Fitting an antibody to a heavy-metal-associated domain protein

A proline on one of the target's loops gave this site its landmark, with side chains from the antibody's heavy chain gathered around its ring. The target was a heavy-metal-associated domain-containing protein from Eubacteriales, and the binder was an antibody Fv.

Target sequence: MPKESAYFDVSNLTDKHDLKKIKKELDTFPGVNSVSVNPARHSVAVDFDSSGVSQTQLCSRLEKLGYQVTASRLEEHVM

Starting antibody: VH: QVQLQQSGPDVVRPGVSVKISCKGSGYTFTSYSTHWVKQSHAKSLEWIGVIVPRKGKIKYNQKFKGKAAITVDKSSSTAYLELARLTSEDSAIYYCASAHYNDWDAYWGQGTSVTVSS VL: DIVLTQSPATLSVTPGDSVSLSCRASQTVSNFLHWYQQKSHESPRLLIKYATELESGIPSRFSGSGSGTDFTLSINSVETEDFGMYFCQQNYDGTLTFGAGTKLELK

Backbone model:
């Protein structure tokens, strides 16, 4: 089951500019299906297919963009 | 046990197209992306693109947009690379490779030689 | 466009020598750097994944090190079966790029 969701807690996620930037950058991976950014909850959620991106790649890209990822979790979907 | 079997060599005239097949076995085809790679006479490796078969999402190297078309037939576990309007610059060995991004399992086909001659 | 620069282009060695092959990335690729061996008339074979992880079935004389932009493939006590081309490859930015390769040949 390669369909998964990754949830990232991001301590310095503050505004709407973050939403557009993160979504644009993470959508460049072939396995990303959708990106949800919630600045109020300091969270980023990514639905993805592990045949075309990994959780560690998503985390590394957030960190390269200057975001501080304080926690992450993975959820496998039965779809 | 994992095997990617590619179609045989092609010798073609300039200006026509060629379609290369890559049949995967020994793994769940829809759980791996399929990549295409060109290896020219200088032995350099150039990534052409990838298809993620579950959603059909395709990403191309900009250099190959308009030259290459990647498709998949999930029912036969087969990926295809079509190369259009061939010139001598397209003469190369073309590989398919399957990959999974969690552990970077990468398996390669045997390669398909394409020769463009007038 | 992440460029991978491999050096040297050619290494001429005697079996038993230990060697190091360099791959330098034009920008960080974190640990998303992999090493392949390609012998004459064969497909590439994965040796090292994620910069340092030895692929199953690969001899322990191969090892990888580095992160970010500077990476090294090391072969401790080269054997005659090790001659061929060695490529680094990144998958950090949603694309794949390869280095031009290092040829390991008999001196």
């Amino acid at each position: 089951m390669p369909k998964e969701s990754a949830y990232f807690d991001v301590s310095n996620l503050t505004d709407k500019h973050d939403l557009k930037k993160i979504k644009k950058e993470l959508d460049t991976f072939p396995g990303v299906n959708s990106v949800s950014v919630n600045p109020a909850r300091h969270s980023v959620a990514v639905d993805f297919d592990s045949s075309g991106v990994s959780q560690t790649q998503l985390c590394s890209r957030l960190e390269k963009l200057g975001y501080q990822v304080t926690a992450s979790r993975l959820e496998e979907h039965v779809m | 046990q994992v095997q990617l079997q590619q179609s045989g060599p092609d010798v073609v005239r300039p200006g026509v197209s060629v379609k290369i097949s890559c049949k995967g076995s020994g793994y769940t085809f829809t759980s791996y992306s399929t990549h295409w790679v060109k290896q020219s006479h200088a032995k350099s490796l150039e990534w052409i693109g990838v298809i993620v078969p579950r959603k059909g999402k395709i990403k191309y190297n900009q250099k190959f947009k308009g030259k290459a078309a990647i498709t998949v037939d999930k029912s036969s576990s087969t990926a295809y690379l079509e190369l259009a309007r061939l010139t001598s610059e397209d003469s190369a060995i073309y590989y398919c490779a399957s990959a999974h991004y969690n552990d970077w399992d990468a398996y390669w086909g045997q390669g398909t030689s394409v020769t463009v001659s007038s | 466009d992440i460029v991978l620069t491999q050096s040297p282009a050619t290494l001429s060695v005697t079996p038993g020598d230990s060697v190091s092959l360099s791959c330098r990335a034009s920008q960080t690729v974190s640990n998303f750097l992999h090493w392949y061996q390609q012998k004459s008339h064969e497909s590439p074979r994965l040796l090292i994944k994620y910069a340092t992880e030895l692929e199953s079935g690969i001899p322990s004389r191969f090892s990888g090190s580095g992160s970010g932009t500077d990476f090294t493939l090391s072969i401790n006590s080269v054997e005659t079966e090790d001659f061929g081309m060695y490529f680094c490859q990144q998958n950090y930015d949603g694309t794949l790029t390869f280095g031009a390769g290092t040829k390991l040949e008999l001196k």

Every structure and outcome here was a model's prediction, and none was checked by experiment. The prefixes H: and L: mark the antibody's heavy and light chains, numbered sequentially along each, and unprefixed residues belong to the target.

At the start, H:Val50, H:Val52 and H:Lys57 surrounded that proline, Pro30. H:Tyr101 lay along the loop from Ser50 to Val53, while the light chain met the helix carrying Gln57, Arg61 and Lys64. Each mutant was built from, and compared with, the baseline, meaning the best design so far.

The first mutant combined H:Val52→Ser with H:Asn102→His and ranked far lower. The valine had rested against Pro30 and Asp49, whereas the asparagine only grazed the target. Losing nonpolar cover for the proline may have hurt, but the mutant could not be placed reliably, so its contacts were unknown.

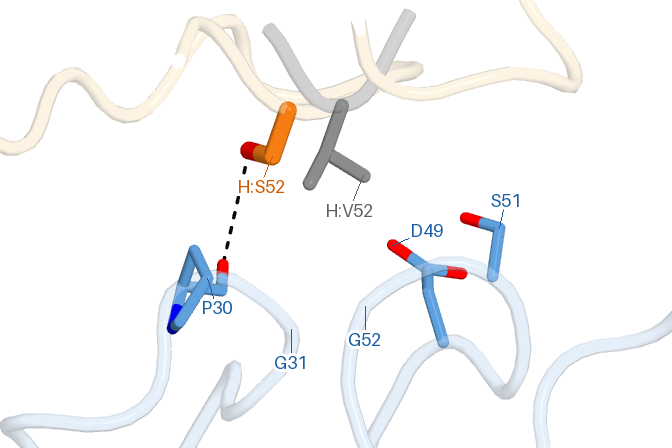
H:Val52→Ser near Pro30 and Asp49, with the old side chain in gray, the new one in orange and target residues in blue. In every panel, a dashed line is a polar contact in that particular model; the text counts only contacts that most of the models share.

H:Tyr101→Phe with L:Asp93→Asn was predicted to weaken binding. Phenylalanine kept the backbone hydrogen bond to Ser50 and the packing from Ser51 to Val53, and L:Asn93 stayed at the fringe of Thr28, Phe29 and Arg61. A hydroxyl and a negative charge were gone, but the contacts did not explain the drop.

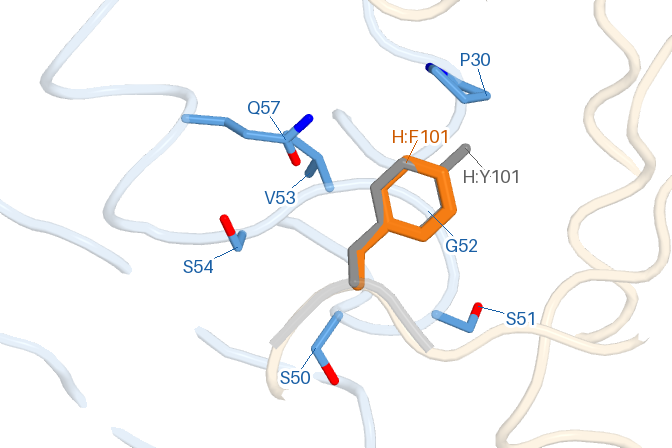
H:Tyr101→Phe beside Ser50, Ser51, Gly52 and Val53.

Pairing H:Ser33→Val with H:Asn102→Gln left the ranking about level. Valine traded a hydrogen bond to the Ser51 backbone for packing on that residue. The glutamine picked up a backbone bond to Ser50 as H:Tyr101 lost its own, so gains and losses may have cancelled.

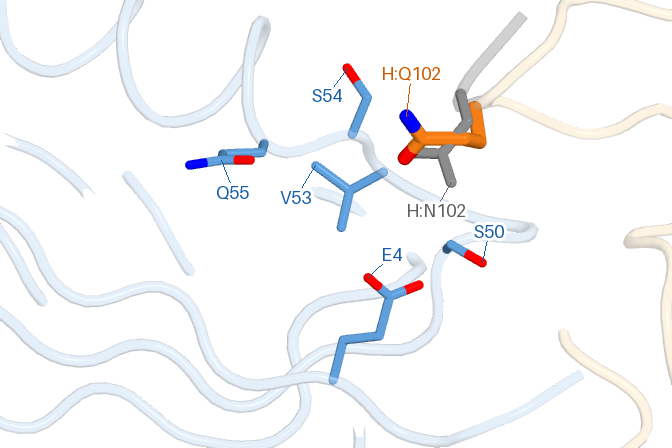
H:Asn102→Gln among Glu4, Ser50 and Ser54.

The mutant carrying H:Tyr101→Phe and L:Tyr92→Phe ranked lower. H:Phe101 kept the old contacts and added Gln57. L:Phe92 shifted its packing from Lys64 to Ser60, and its backbone hydrogen bond from Arg61 to Gln57. Two setbacks sharing the heavy-chain swap hinted that this tyrosine's hydroxyl mattered, though neither isolated it.

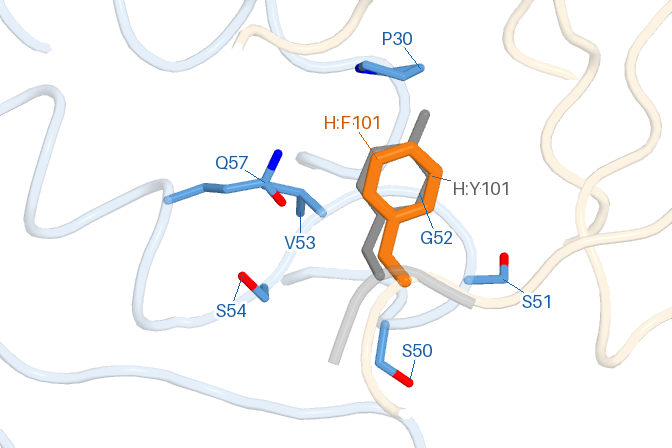
H:Tyr101→Phe with the Ser50 to Ser54 loop and Gln57.

L:Ser30→Ala together with L:Asp93→Leu was predicted to weaken binding sharply. Both original residues had been peripheral, the serine near Ser60 and the aspartate near Thr28, Phe29 and Arg61. No dependable complex emerged. One possibility was that leucine made a poorer neighbour for the positive Arg61 than an acid did.

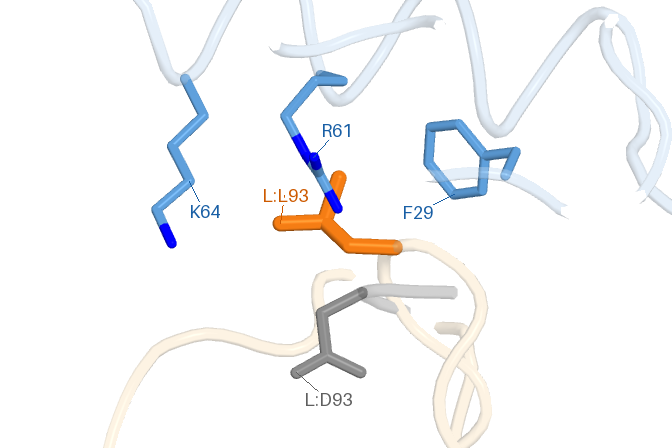
L:Asp93→Leu laid onto the baseline's pose, near Phe29, Arg61 and Lys64.

With H:Val50→Trp and H:Lys55→Gln, the antibody ranked far lower. The valine had touched Pro30, and the lysine had leaned on Asn33, close to the like charge of Lys3. Tryptophan may have crowded the proline, but the model settled on no convincing arrangement that could show this.

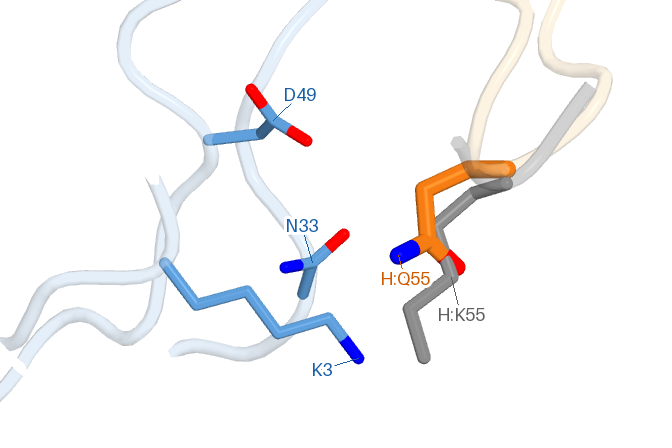
H:Lys55→Gln near Lys3, Asn33 and Asp49.

H:Ser31→Phe with L:Gly94→Pro ranked far higher, and both swaps entered the baseline. Two small residues that had hardly reached the target gave way to rings, the phenylalanine against Met1 and the proline against Thr28 and Phe29. H:Asn102 also gained a hydrogen bond to Glu4 and L:Asp93 a salt bridge to Arg61, while L:Thr28 left Lys64. Added nonpolar contact probably helped, and proline may have steadied its loop, but the credit belonged to the pair.

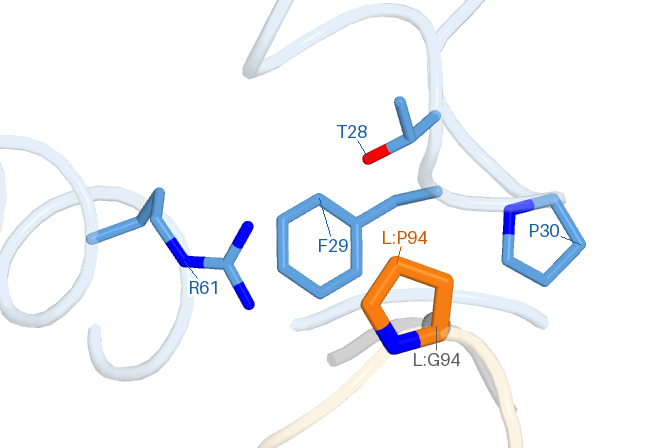
L:Gly94→Pro beside Thr28, Phe29, Pro30 and Arg61.

Next, H:Asn102→Lys and L:Asn91→Ile were predicted to strengthen binding, and both were carried forward. Where the heavy-chain asparagine had hydrogen-bonded to Glu4, lysine formed salt bridges with Glu4 and Glu76, plus a backbone bond to Ser50. A long, positive side chain seemed well matched to these acids. L:Ile91 simply preserved a bond to Gln57 made through its own backbone.

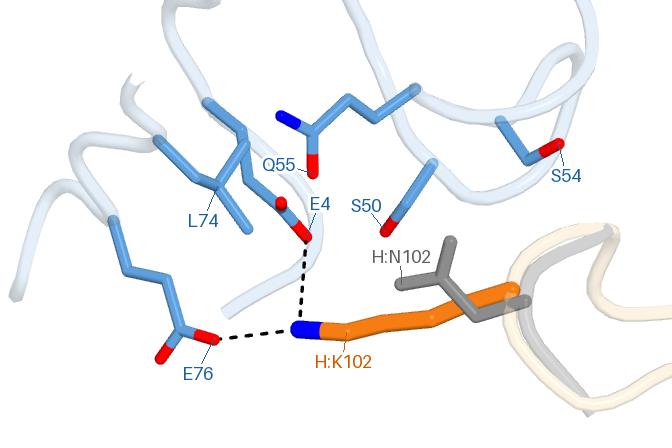
H:Asn102→Lys with Glu4, Ser50 and Glu76.

Combining H:Val50→Ile with L:Tyr92→Arg gave a mutant that ranked far lower. The valine had sat against Pro30 and the tyrosine against Lys64, and the new binding geometry was too uncertain to read. Arginine could have been repelled by Arg61 and Lys64, or even a little extra bulk could have been too much beside Pro30.

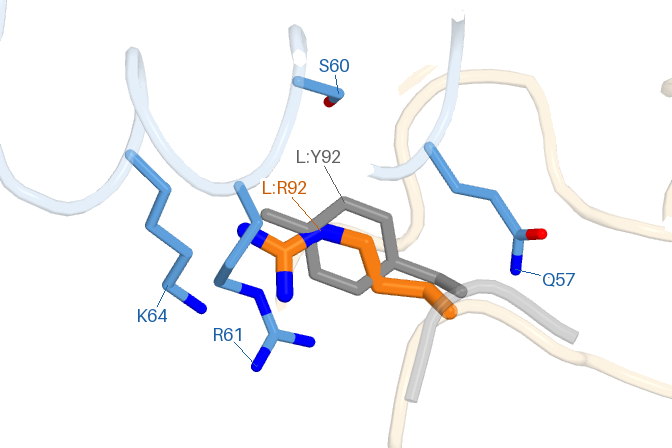
L:Tyr92→Arg overlaid on the baseline's pose, with Gln57, Ser60, Arg61 and Lys64.

H:Ser33→Asp plus L:Pro94→Gly was predicted to weaken binding greatly. The serine had hydrogen-bonded to the Ser51 backbone, and the proline had covered Thr28 and Phe29. Without a trustworthy pose, both swaps remained suspects: one put a charge next to the target's backbone, and the other removed a rigid ring.

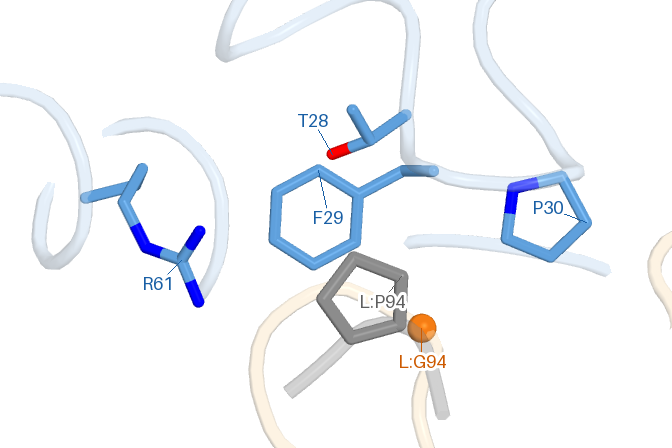
L:Pro94→Gly placed on the baseline's pose, near Thr28, Phe29 and Pro30.

The swaps H:Arg54→Asn and H:Lys57→Ser made little difference to the ranking. H:Asn54 touched Met1, giving up a salt bridge to Asp49 but also removing a positive charge near Lys3. H:Ser57 bonded to the backbone of Pro30, where lysine had reached those of Asp27, Phe29 and Val32. Relief from repulsion may have offset the losses, and the baseline stood.

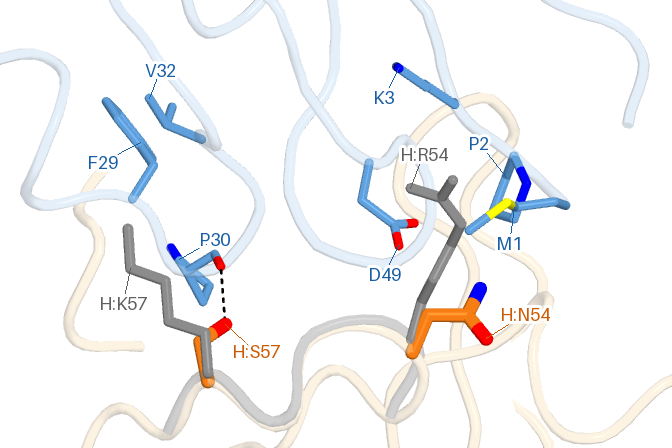
H:Arg54→Asn and H:Lys57→Ser among Met1, Lys3, Pro30, Val32 and Asp49.

A mutant with H:Ala99→Ile and L:Ile91→Asp ranked far lower. Locally little moved, as H:Ile99 still only brushed Ser51 and L:Asp91 kept the backbone bond to Gln57. Farther off, H:Tyr101 gained contact with Met1, but H:Arg54 lost its salt bridge to Asp49 and H:Lys57 its bonds to Asp27 and Phe29. The added bulk or charge may have shifted how the loops sat.

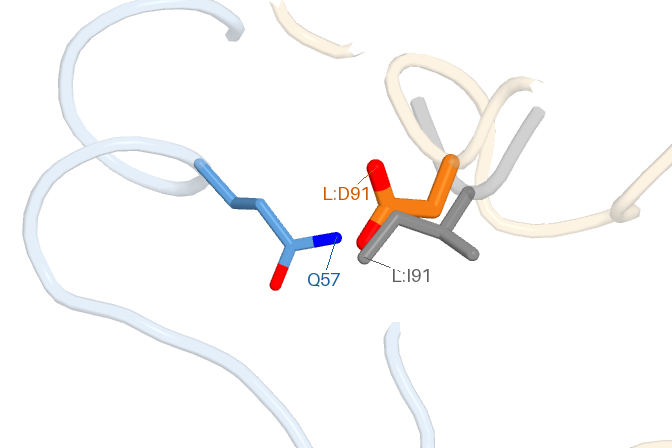
L:Ile91→Asp next to Gln57.

Reverting two positions, through H:Phe31→Ser and L:Pro94→Gly, was predicted to weaken binding substantially. Packing against Met1 and Pro2 faded, as did that against Thr28 and Phe29, and the salt bridge from L:Asp93 to Arg61 disappeared. This supported the value of the two rings together, again without separating them.

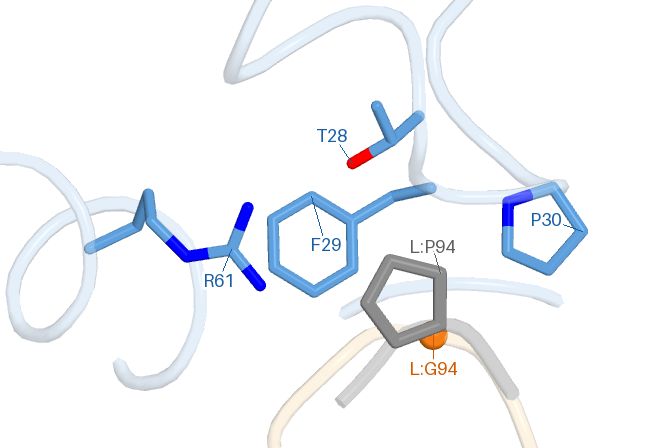
L:Pro94→Gly with Thr28, Phe29, Pro30 and Arg61.

H:Phe31→Tyr alongside L:Phe32→Val ranked far lower. Tyrosine still lay against Met1 and Pro2, but valine scarcely reached the helix where the light-chain ring had covered Thr56, Gln57 and Ser60. That lost packing was the more visible explanation, although a cost from the new hydroxyl could not be excluded.

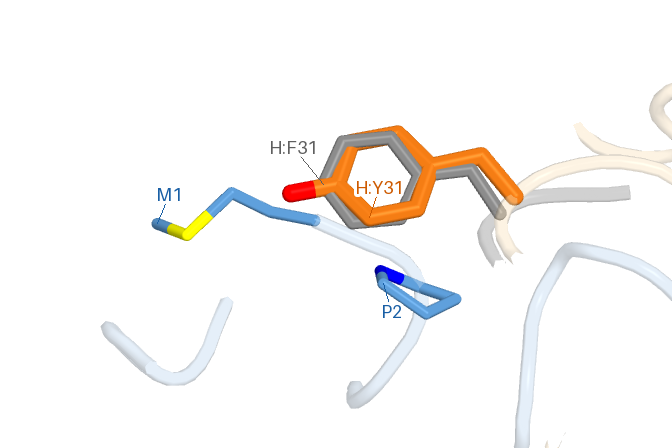
H:Phe31→Tyr beside Met1 and Pro2.

H:Lys55→Asn alongside H:His100→Asn ranked higher and became the baseline. The lysine had merely rested on Asn33, whereas H:Asn55 hydrogen-bonded to it and to the Pro30 backbone. The swap also took a positive charge out of the neighbourhood of Lys3. H:Asn100 lost the histidine's hydrogen bond to Ser50 and most of its packing, so the visible gains lay with H:Asn55, though it was never tested alone.

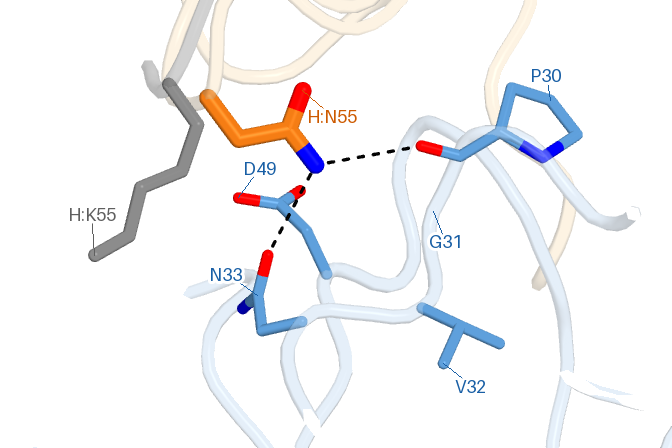
H:Lys55→Asn near Pro30, Gly31, Val32 and Asn33.

After L:Ser30→Ile and L:Phe32→Met, predicted binding was essentially unchanged, and neither swap was kept. Isoleucine stayed at the margin, while methionine held Gln57 but let go of Thr56. L:Tyr92 exchanged its contact with Lys64 for hydrogen bonds to Gln57 and Ser60. Methionine's length may have let it replace the ring better than valine had.

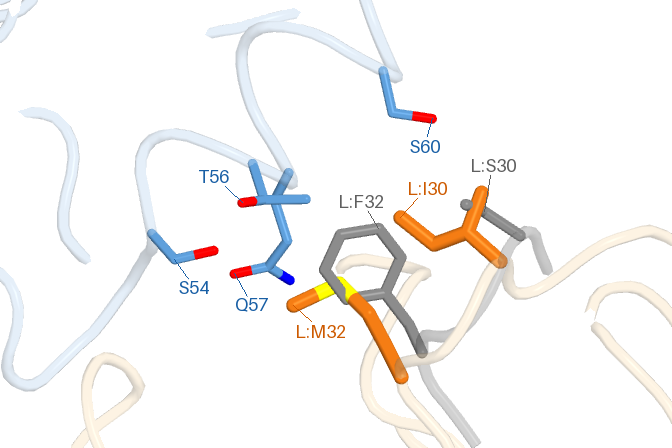
L:Phe32→Met and L:Ser30→Ile facing Thr56, Gln57 and Ser60.

H:Asp105→Glu with L:Ile91→Asn ranked about the same, leaving the baseline in place. Neither acid made steady contact with the target, and the light-chain backbone bond to Gln57 persisted. Since asparagine returned without apparent cost, the earlier gain probably owed more to H:Lys102 than to L:Ile91.

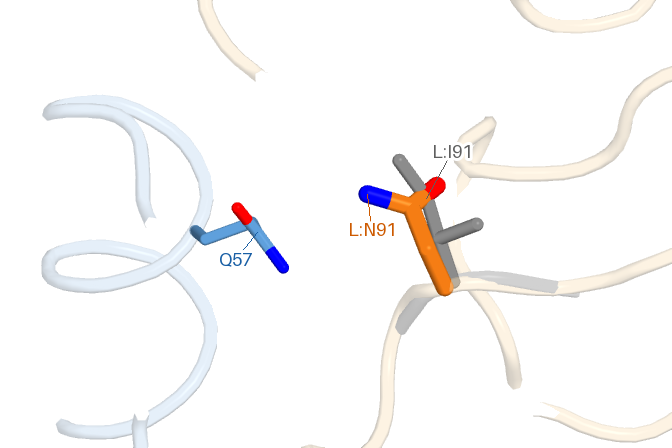
L:Ile91→Asn beside Gln57.

Together, H:Val52→Ser and L:Ile91→Val were predicted to weaken binding. Serine still touched Pro30, but both it and H:Arg54 lost their packing against Asp49, and new polar contacts to Ser51 and Asp27 did not make up the difference. L:Val91 retained the bond to Gln57. As in the first mutant, losing the heavy-chain valine was a plausible but unisolated cause.

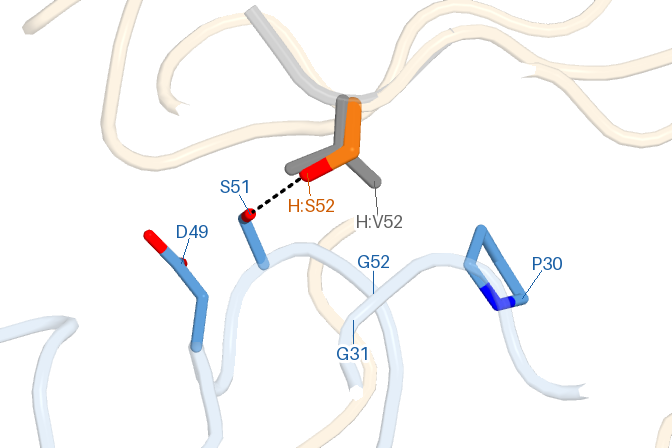
H:Val52→Ser among Pro30, Gly31, Asp49 and Ser51.

The best design overall therefore carried H:Ser31→Phe, H:Lys55→Asn, H:His100→Asn, H:Asn102→Lys, L:Asn91→Ile and L:Gly94→Pro. It ranked far higher than the starting antibody, and its interface was predicted with confidence.

Final antibody: VH: QVQLQQSGPDVVRPGVSVKISCKGSGYTFTFYSTHWVKQSHAKSLEWIGVIVPRNGKIKYNQKFKGKAAITVDKSSSTAYLELARLTSEDSAIYYCASANYKDWDAYWGQGTSVTVSS VL: DIVLTQSPATLSVTPGDSVSLSCRASQTVSNFLHWYQQKSHESPRLLIKYATELESGIPSRFSGSGSGTDFTLSINSVETEDFGMYFCQQIYDPTLTFGAGTKLELK

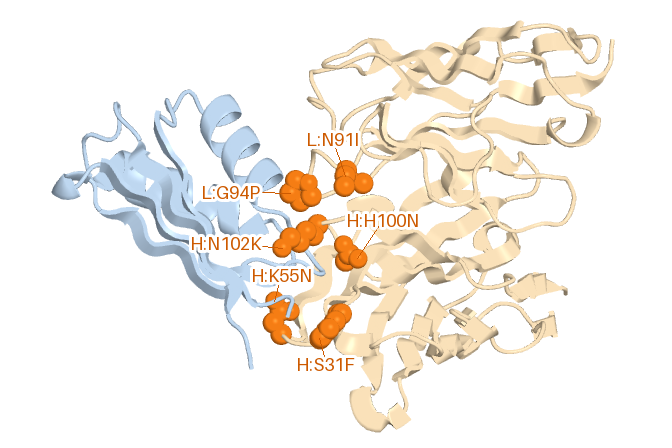
The whole final complex, with the target in pale blue, the antibody in pale orange and side chains that differ from the start as orange spheres.

So what did this target want from a binder? The predictions favored nonpolar rings at two places, H:Phe31 against Met1 and Pro2, and L:Pro94 against Thr28 and Phe29. They favored compact valines, H:Val50 and H:Val52, around Pro30, with H:Tyr101 along the Ser50 loop and a large hydrophobic side chain such as L:Phe32 over Gln57. Among polar residues, they favored the positive H:Lys102 by Glu4 and Glu76, the negative L:Asp93 by Arg61, and the short, neutral H:Asn55 by Asn33. L:Ile91 bonded through its backbone and appeared replaceable by asparagine.

What to avoid had to be inferred from paired swaps. The predictions went against designs that enlarged H:Val50, put serine in place of H:Val52, took the hydroxyl from H:Tyr101, shortened L:Phe32 to valine or returned L:Pro94 to glycine. They also disfavored designs that neutralized L:Asp93, brought an arginine toward Arg61 and Lys64, or introduced an acid in place of H:Ser33 or L:Ile91.